Student: The target is an archaeal DUF5679 domain-containing protein: MPTARCMKCRTQVEIKDPEEVILKNGLKSLKGVCPNCGTKVSRILGKASEEEIKAKQAEQESEEKEAA

The starting minibinder is: SLNNEQYKAINGIVMAATAIVYIKFDKGMSSDEIARSAVRLVKREGAKMGMERIAFDSFIEILKDQMGDKVDDVIREARKYFQ

A model of the two together, with the target as the first chain:
Amino acid sequence: MPTARCMKCRTQVEIKDPEEVILKNGLKSLKGVCPNCGTKVSRILGKASEEEIKAKQAEQESEEKEAA
Amino acid sequence: SLNNEQYKAINGIVMAATAIVYIKFDKGMSSDEIARSAVRLVKREGAKMGMERIAFDSFIEILKDQMGDKVDDVIREARKYFQ
């Protein structure tokens, strides 16, 4: 069961609605919310694969264009 | 390449630095003081593993994701101190 620290509850909690996210520096994280209070939580999992990094870079370029 | 122990250590550093921001932000401390405290921890602990930059970049991204726009001034100050 993946857990992360909830900064509001000040304890490790089970991550609700987990989603894998690739950080700009190539690390993979698991993010979600605290099941007790709904505060955003996350946990660094490890290094993302080259395929995951390339997919994130393509998404990031599209998002930057749409945000402009 | 990083091993599992290094990823756990980076996660620990990032969570400790983020906790510093939560606590000091809640106390109404200045963005400068908050940034100094968080960056000092990230640099010291990251340097022990030779991973100062990766720990800092991870901290900034996770901090912004968790706290949103309200920490933009903290992030700006943190980048100055990290250099």

All structures here are computed models of binder and target together, so every outcome is a prediction, not a measurement.

What does Y7W/I62K do in the first trial?

Tutor: The binder's Tyr7 lies against target Leu27, Gly46 and Lys47, hydrogen bonding to the Lys47 backbone, while its Ile62 touches target Ile44. The pair ranks worse. The binder docks differently, with Trp7 at target Met7 and Lys8, and Lys62 bonding to the target's Ser42 backbone. Extra bulk or a charge beside Ile44 may disfavor the original pose.

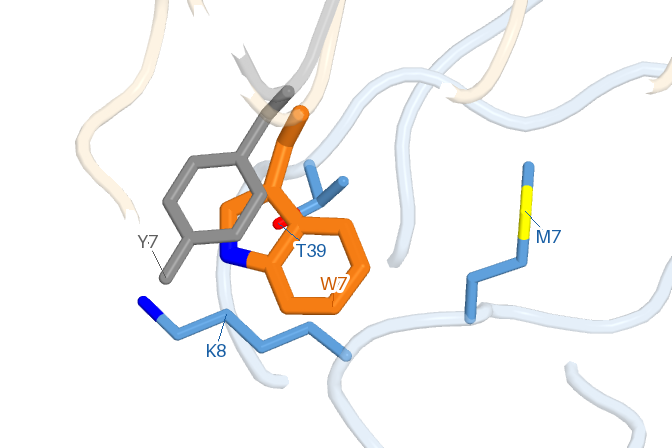
Y7W near target Met7, Lys8 and Thr39, with the old binder overlaid on the new pose (old side chain gray, new orange, target blue). Dashes in these pictures mark polar contacts in a single prediction; the description keeps to bonds found in a majority of the models.

Student: What about T18I, on the binder's first helix?

Tutor: Thr18 rests on target Met7. The change ranks better, and this design becomes the incumbent. Ile18 touches the same methionine, and trading a hydroxyl for hydrocarbon probably suits that greasy side chain.

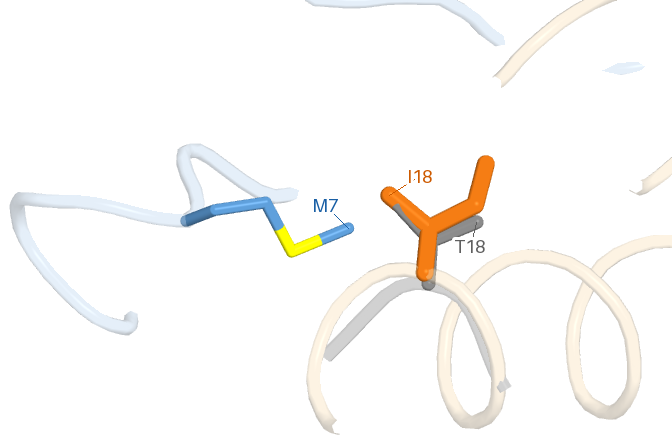
T18I beside target Met7.

Student: And Y7W/I62V?

Tutor: In the incumbent, Tyr7 covers target Leu27, Gly46 and Lys47, and Ile62, on the third helix, meets target Leu23 and Ile44. This ranks far worse. Trp7 adds Ile44 to its partners, but Val62 no longer reaches Leu23, and binder residues 54, 58 and 61 lose contacts with the target. A larger ring and a shorter side chain may together unseat the third helix.

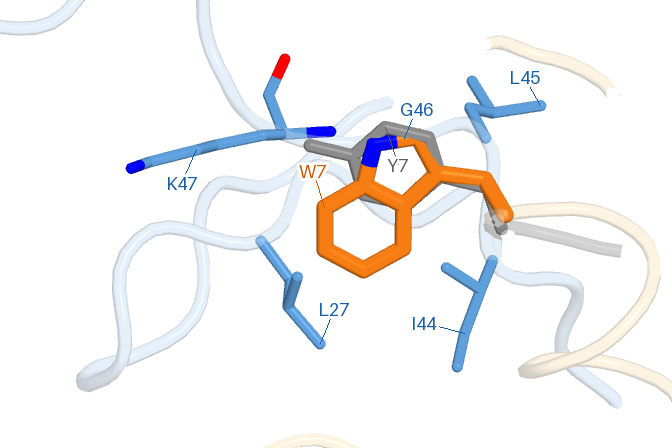
Y7W among target Leu27, Ile44, Gly46 and Lys47.

Student: How does A19M/Q66K fare?

Tutor: Binder Ala19 only grazes target Met7, while Gln66 leans on target Lys40 and hydrogen bonds to Ser42. The combination is predicted to be deleterious. Met19 reaches target Arg5 and Met7, but Lys66 gives up the Ser42 bond for one to the Lys40 backbone. A positive charge beside Lys40 may be the cost, though neither change is tested alone.

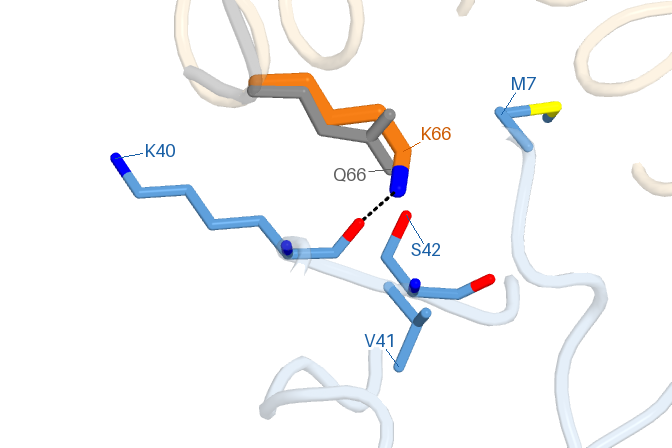
Q66K near target Lys40, Val41 and Ser42.

Student: What happens with I10F/V14A?

Tutor: Binder Val14 sits on target Ile44, which Ile10 just brushes. The design ranks far worse. Phe10 spans target Leu27 and Ile44, while Ala14 hardly reaches Ile44. The ring may crowd this nonpolar patch, or alanine may leave a hollow over it.

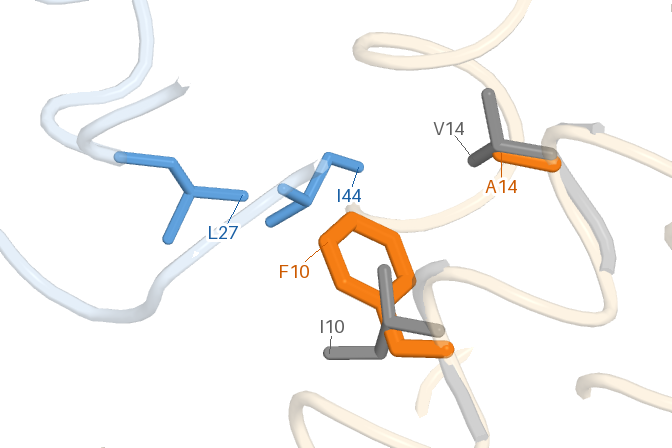
I10F/V14A beside target Leu27 and Ile44.

Student: And D26E/I54D?

Tutor: Binder Asp26 has no stable partner on the target, and Ile54 touches target Leu27. The prediction is neutral, so the incumbent stays. Glu26 is also unengaged, Asp54 makes a backbone hydrogen bond with target Asn25, and binder Ile10 settles onto target Ile44. These gains may offset the lost Leu27 contact.

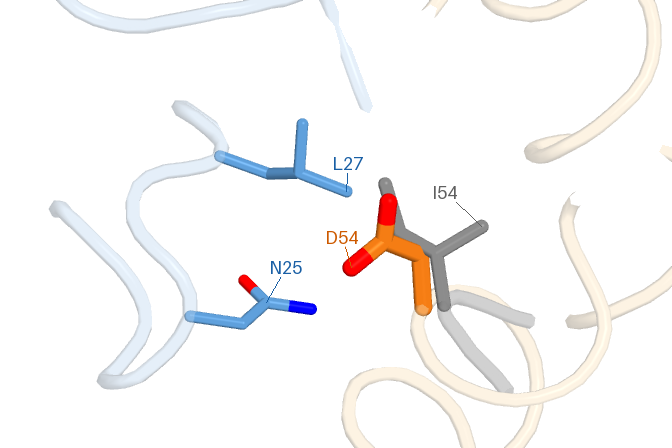
I54D near target Asn25 and Leu27.

Student: What comes of Y7F/E61Q?

Tutor: Tyr7 has its target partners Leu27, Gly46 and Lys47. Binder Glu61 lies along target Leu23 and Lys24, bonding to the Lys24 backbone. The variant ranks worse. Phe7 and Gln61 keep all those contacts, leaving the drop unexplained, although the missing hydroxyl or charge could matter.

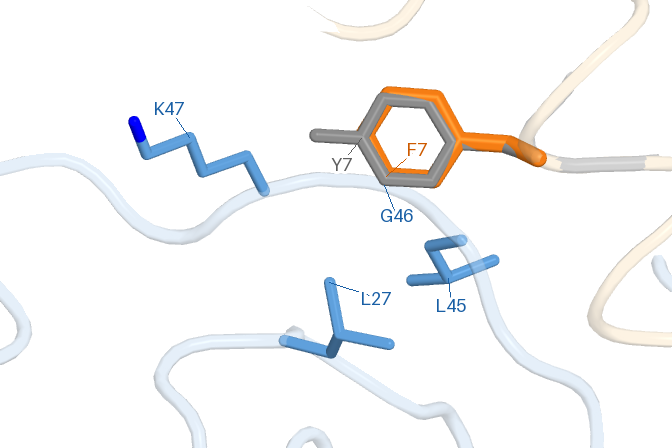
Y7F against target Leu27, Gly46 and Lys47.

Student: How about N11D/Y22M?

Tutor: Binder Asn11 touches target Ile44 and hydrogen bonds to its backbone, and Tyr22 rests on target Met7. Together the changes are predicted to be deleterious. Both replacements keep those contacts, but binder Val14 slips off Ile44. A carboxylate may be costly to bury against that strand, or methionine may cover Met7 less well than a ring.

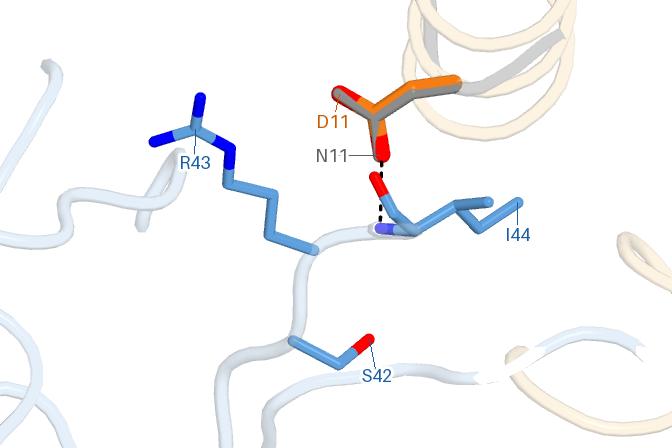
N11D beside target Ser42, Arg43 and Ile44.

Student: What does E61K/I62Y do?

Tutor: Glu61 contacts target Leu23 and Lys24, and Ile62 bridges target Leu23 and Ile44. This ranks far worse. No reliable pose emerges, so the new contacts are unknown. Lysine could repel Lys24, and tyrosine could be too large for isoleucine's space.

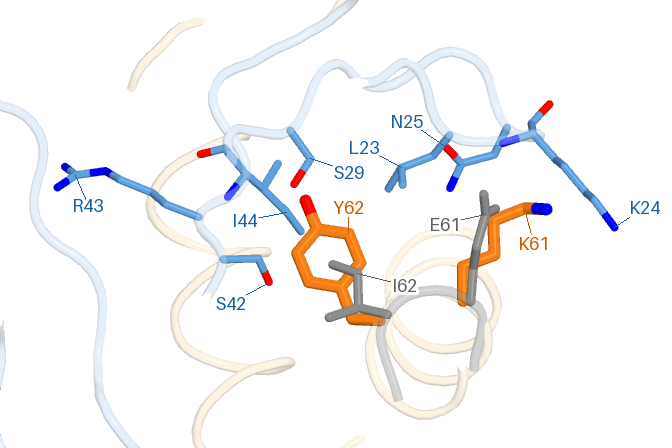
E61K/I62Y overlaid on the earlier design's pose, near target Leu23, Lys24 and Ile44.

Student: And M15N/S58F?

Tutor: Binder Met15 lies on target Met7, and Ser58 hydrogen bonds to target Asn25. The pair is predicted to be strongly deleterious, and the binder's placement is too uncertain to read contacts from. Asparagine would make a nonpolar contact polar, while phenylalanine would lose serine's hydroxyl and need much more room.

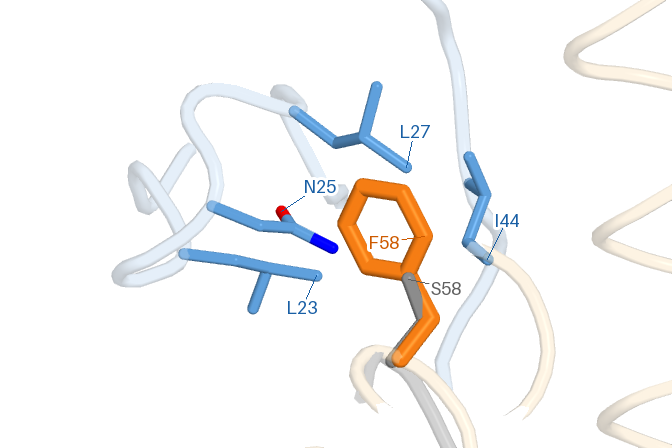
S58F overlaid on the earlier design's pose, near target Leu23, Asn25, Leu27 and Ile44.

Student: What about K27R?

Tutor: The binder's Lys27 makes no lasting contact with the target. The change is predicted to be neutral and is not kept. Arg27 makes none either, as expected for a like-charged swap away from the interface.

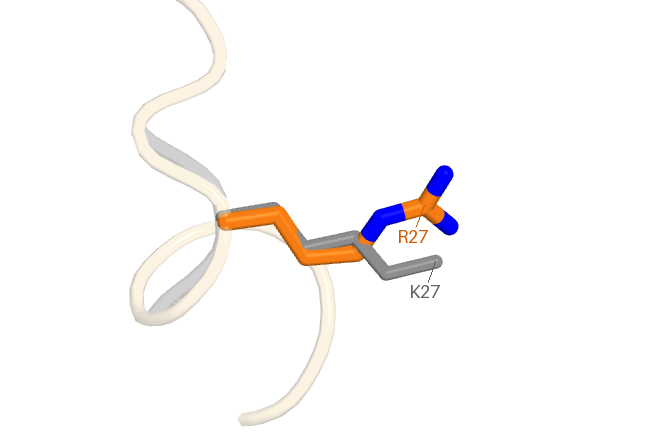
K27R, with no target residue near enough to show.

Student: How does K8D/G12E turn out?

Tutor: Neither Lys8 nor Gly12 of the binder steadily engages the target. The design ranks better and takes over as the incumbent. Asp8 forms a salt bridge with target Arg43, plausibly replacing repulsion with attraction. Glu12 finds no partner but might stabilize the helix relative to glycine, so the credit cannot be divided.

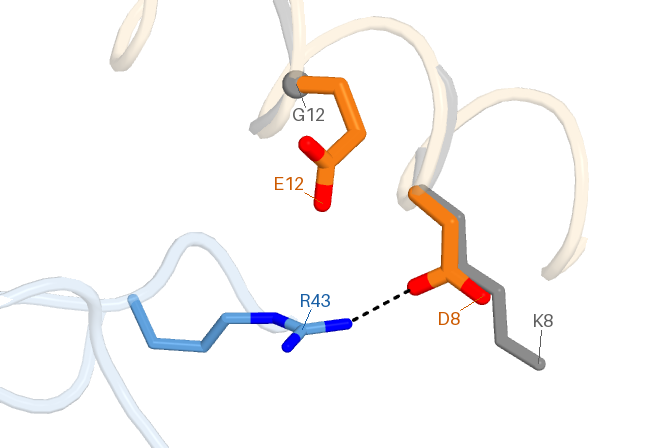
K8D/G12E with target Arg43.

Student: And I54W/D65H?

Tutor: Ile54 touches target Leu27, while binder Asp65 has a salt bridge to target Lys31 and a backbone hydrogen bond with Lys40. The result ranks worse. Trp54 covers target Asn25 and Leu27, and binder Met15 and Gln66 gain contacts around target Ser42, but His65 merely leans on Lys31. The lost salt bridge may outweigh the added packing.

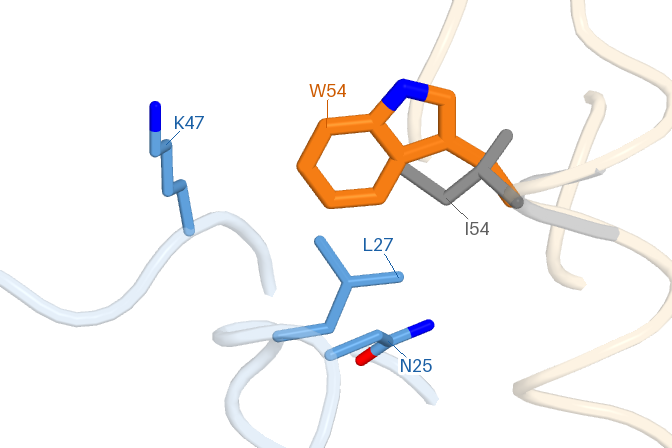
I54W near target Asn25, Leu27 and Lys47.

Student: What happens with A55I/E61P?

Tutor: Binder Ala55 has no regular target contact, and Glu61 still meets target Leu23 and Lys24. The pair is predicted to be beneficial, giving a new incumbent. Ile55 stays unengaged, Pro61 keeps Leu23 but lets go of Lys24, and binder Asp57 now touches target Asn25. Proline usually strains a helix, but here it might adjust the fit, or Ile55 might help within the binder. The contacts do not settle it.

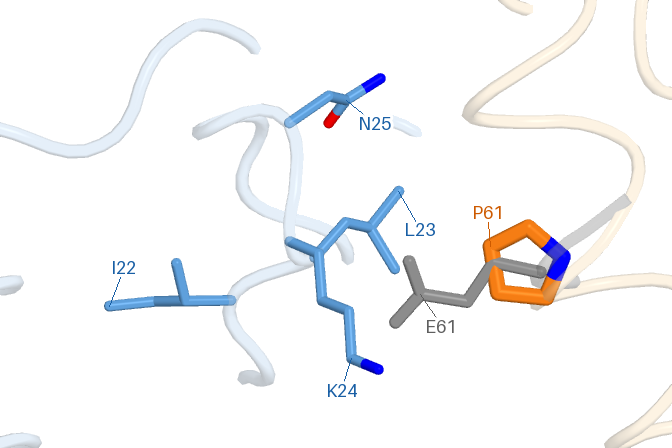
E61P near target Leu23, Lys24 and Asn25.

Student: What about I54Q?

Tutor: Ile54 now has a backbone hydrogen bond with target Asn25 as well as its Leu27 contact. Glutamine ranks worse. Gln54 holds neither partner, whereas the earlier Asp54 had the Asn25 bond, so the problem may be losing both rather than polarity itself.

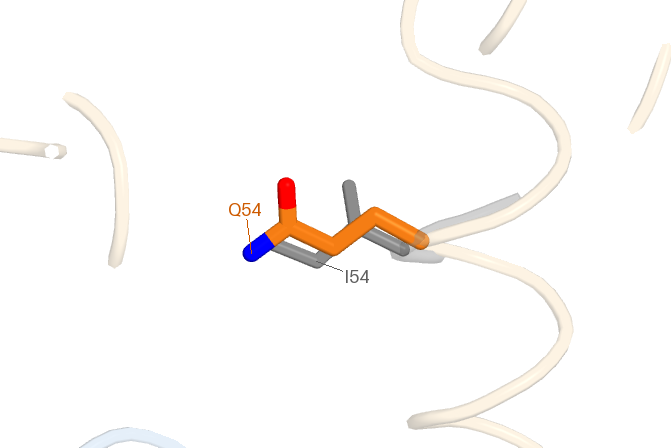
I54Q with the old binder overlaid on the new pose and no target residue near enough to show.

Student: And Y7D/S58Y?

Tutor: Tyr7 rests on target Gly46 and Lys47, and Ser58 bonds to target Asn25. This ranks far worse. The binder takes another pose, with Asp7 and Tyr58 on target Met7 and Asp7 forming a salt bridge to target Lys8. Removing one ring and forcing another into serine's place probably undermines the original fit.

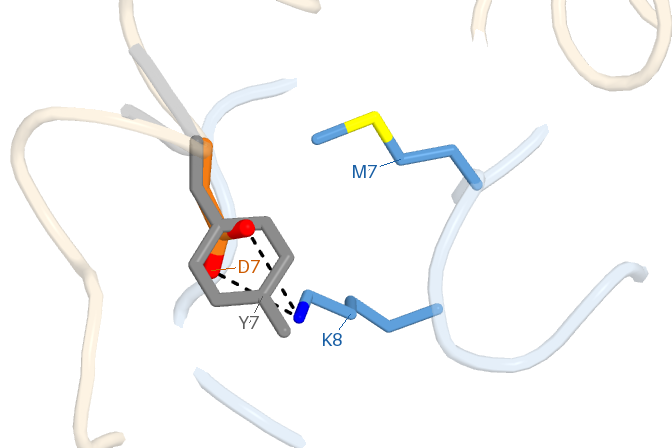
Y7D near target Met7 and Lys8, with the old binder overlaid on the new pose.

Student: Which design comes out best overall?

Tutor: The one carrying T18I, K8D/G12E and A55I/E61P. It ranks far better than the start, and its interface is predicted with confidence.

Its sequence is: SLNNEQYDAINEIVMAAIAIVYIKFDKGMSSDEIARSAVRLVKREGAKMGMERIIFDSFIPILKDQMGDKVDDVIREARKYFQ

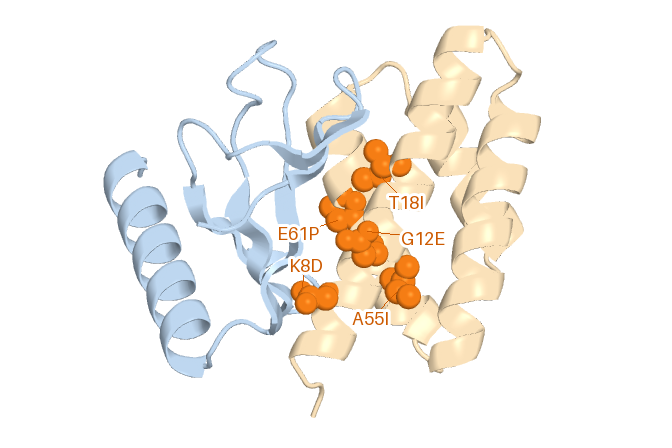
The final complex, with the target pale blue, the binder pale orange and side chains that differ from the start as orange spheres.

Student: So what does this target want from a binder?

Tutor: The predictions favor well-fitted nonpolar side chains over its nonpolar residues: binder Val14 and Ile62 on target Ile44, binder Pro61 and Ile62 on target Leu23, binder Ile54 on target Leu27, and binder Met15, Ile18 and Tyr22 around target Met7. Binder Tyr7 covers target Gly46 and Lys47, and every variant replacing it ranks worse.

Around that core, they favor acids at binder positions 8 and 65, facing target Arg43 and Lys31. Neutral polar residues supply hydrogen bonds, with binder Asn11 at the target's Ile44 backbone and the small Ser58 at target Asn25.

They disfavor aromatic bulk at binder positions 10, 58 and 62, shrinking 14 or 62, and lysine at 61, 62 or 66, though those lessons come from paired changes and remain tentative. Added contacts alone do not ensure a better prediction, especially when existing ones are given up.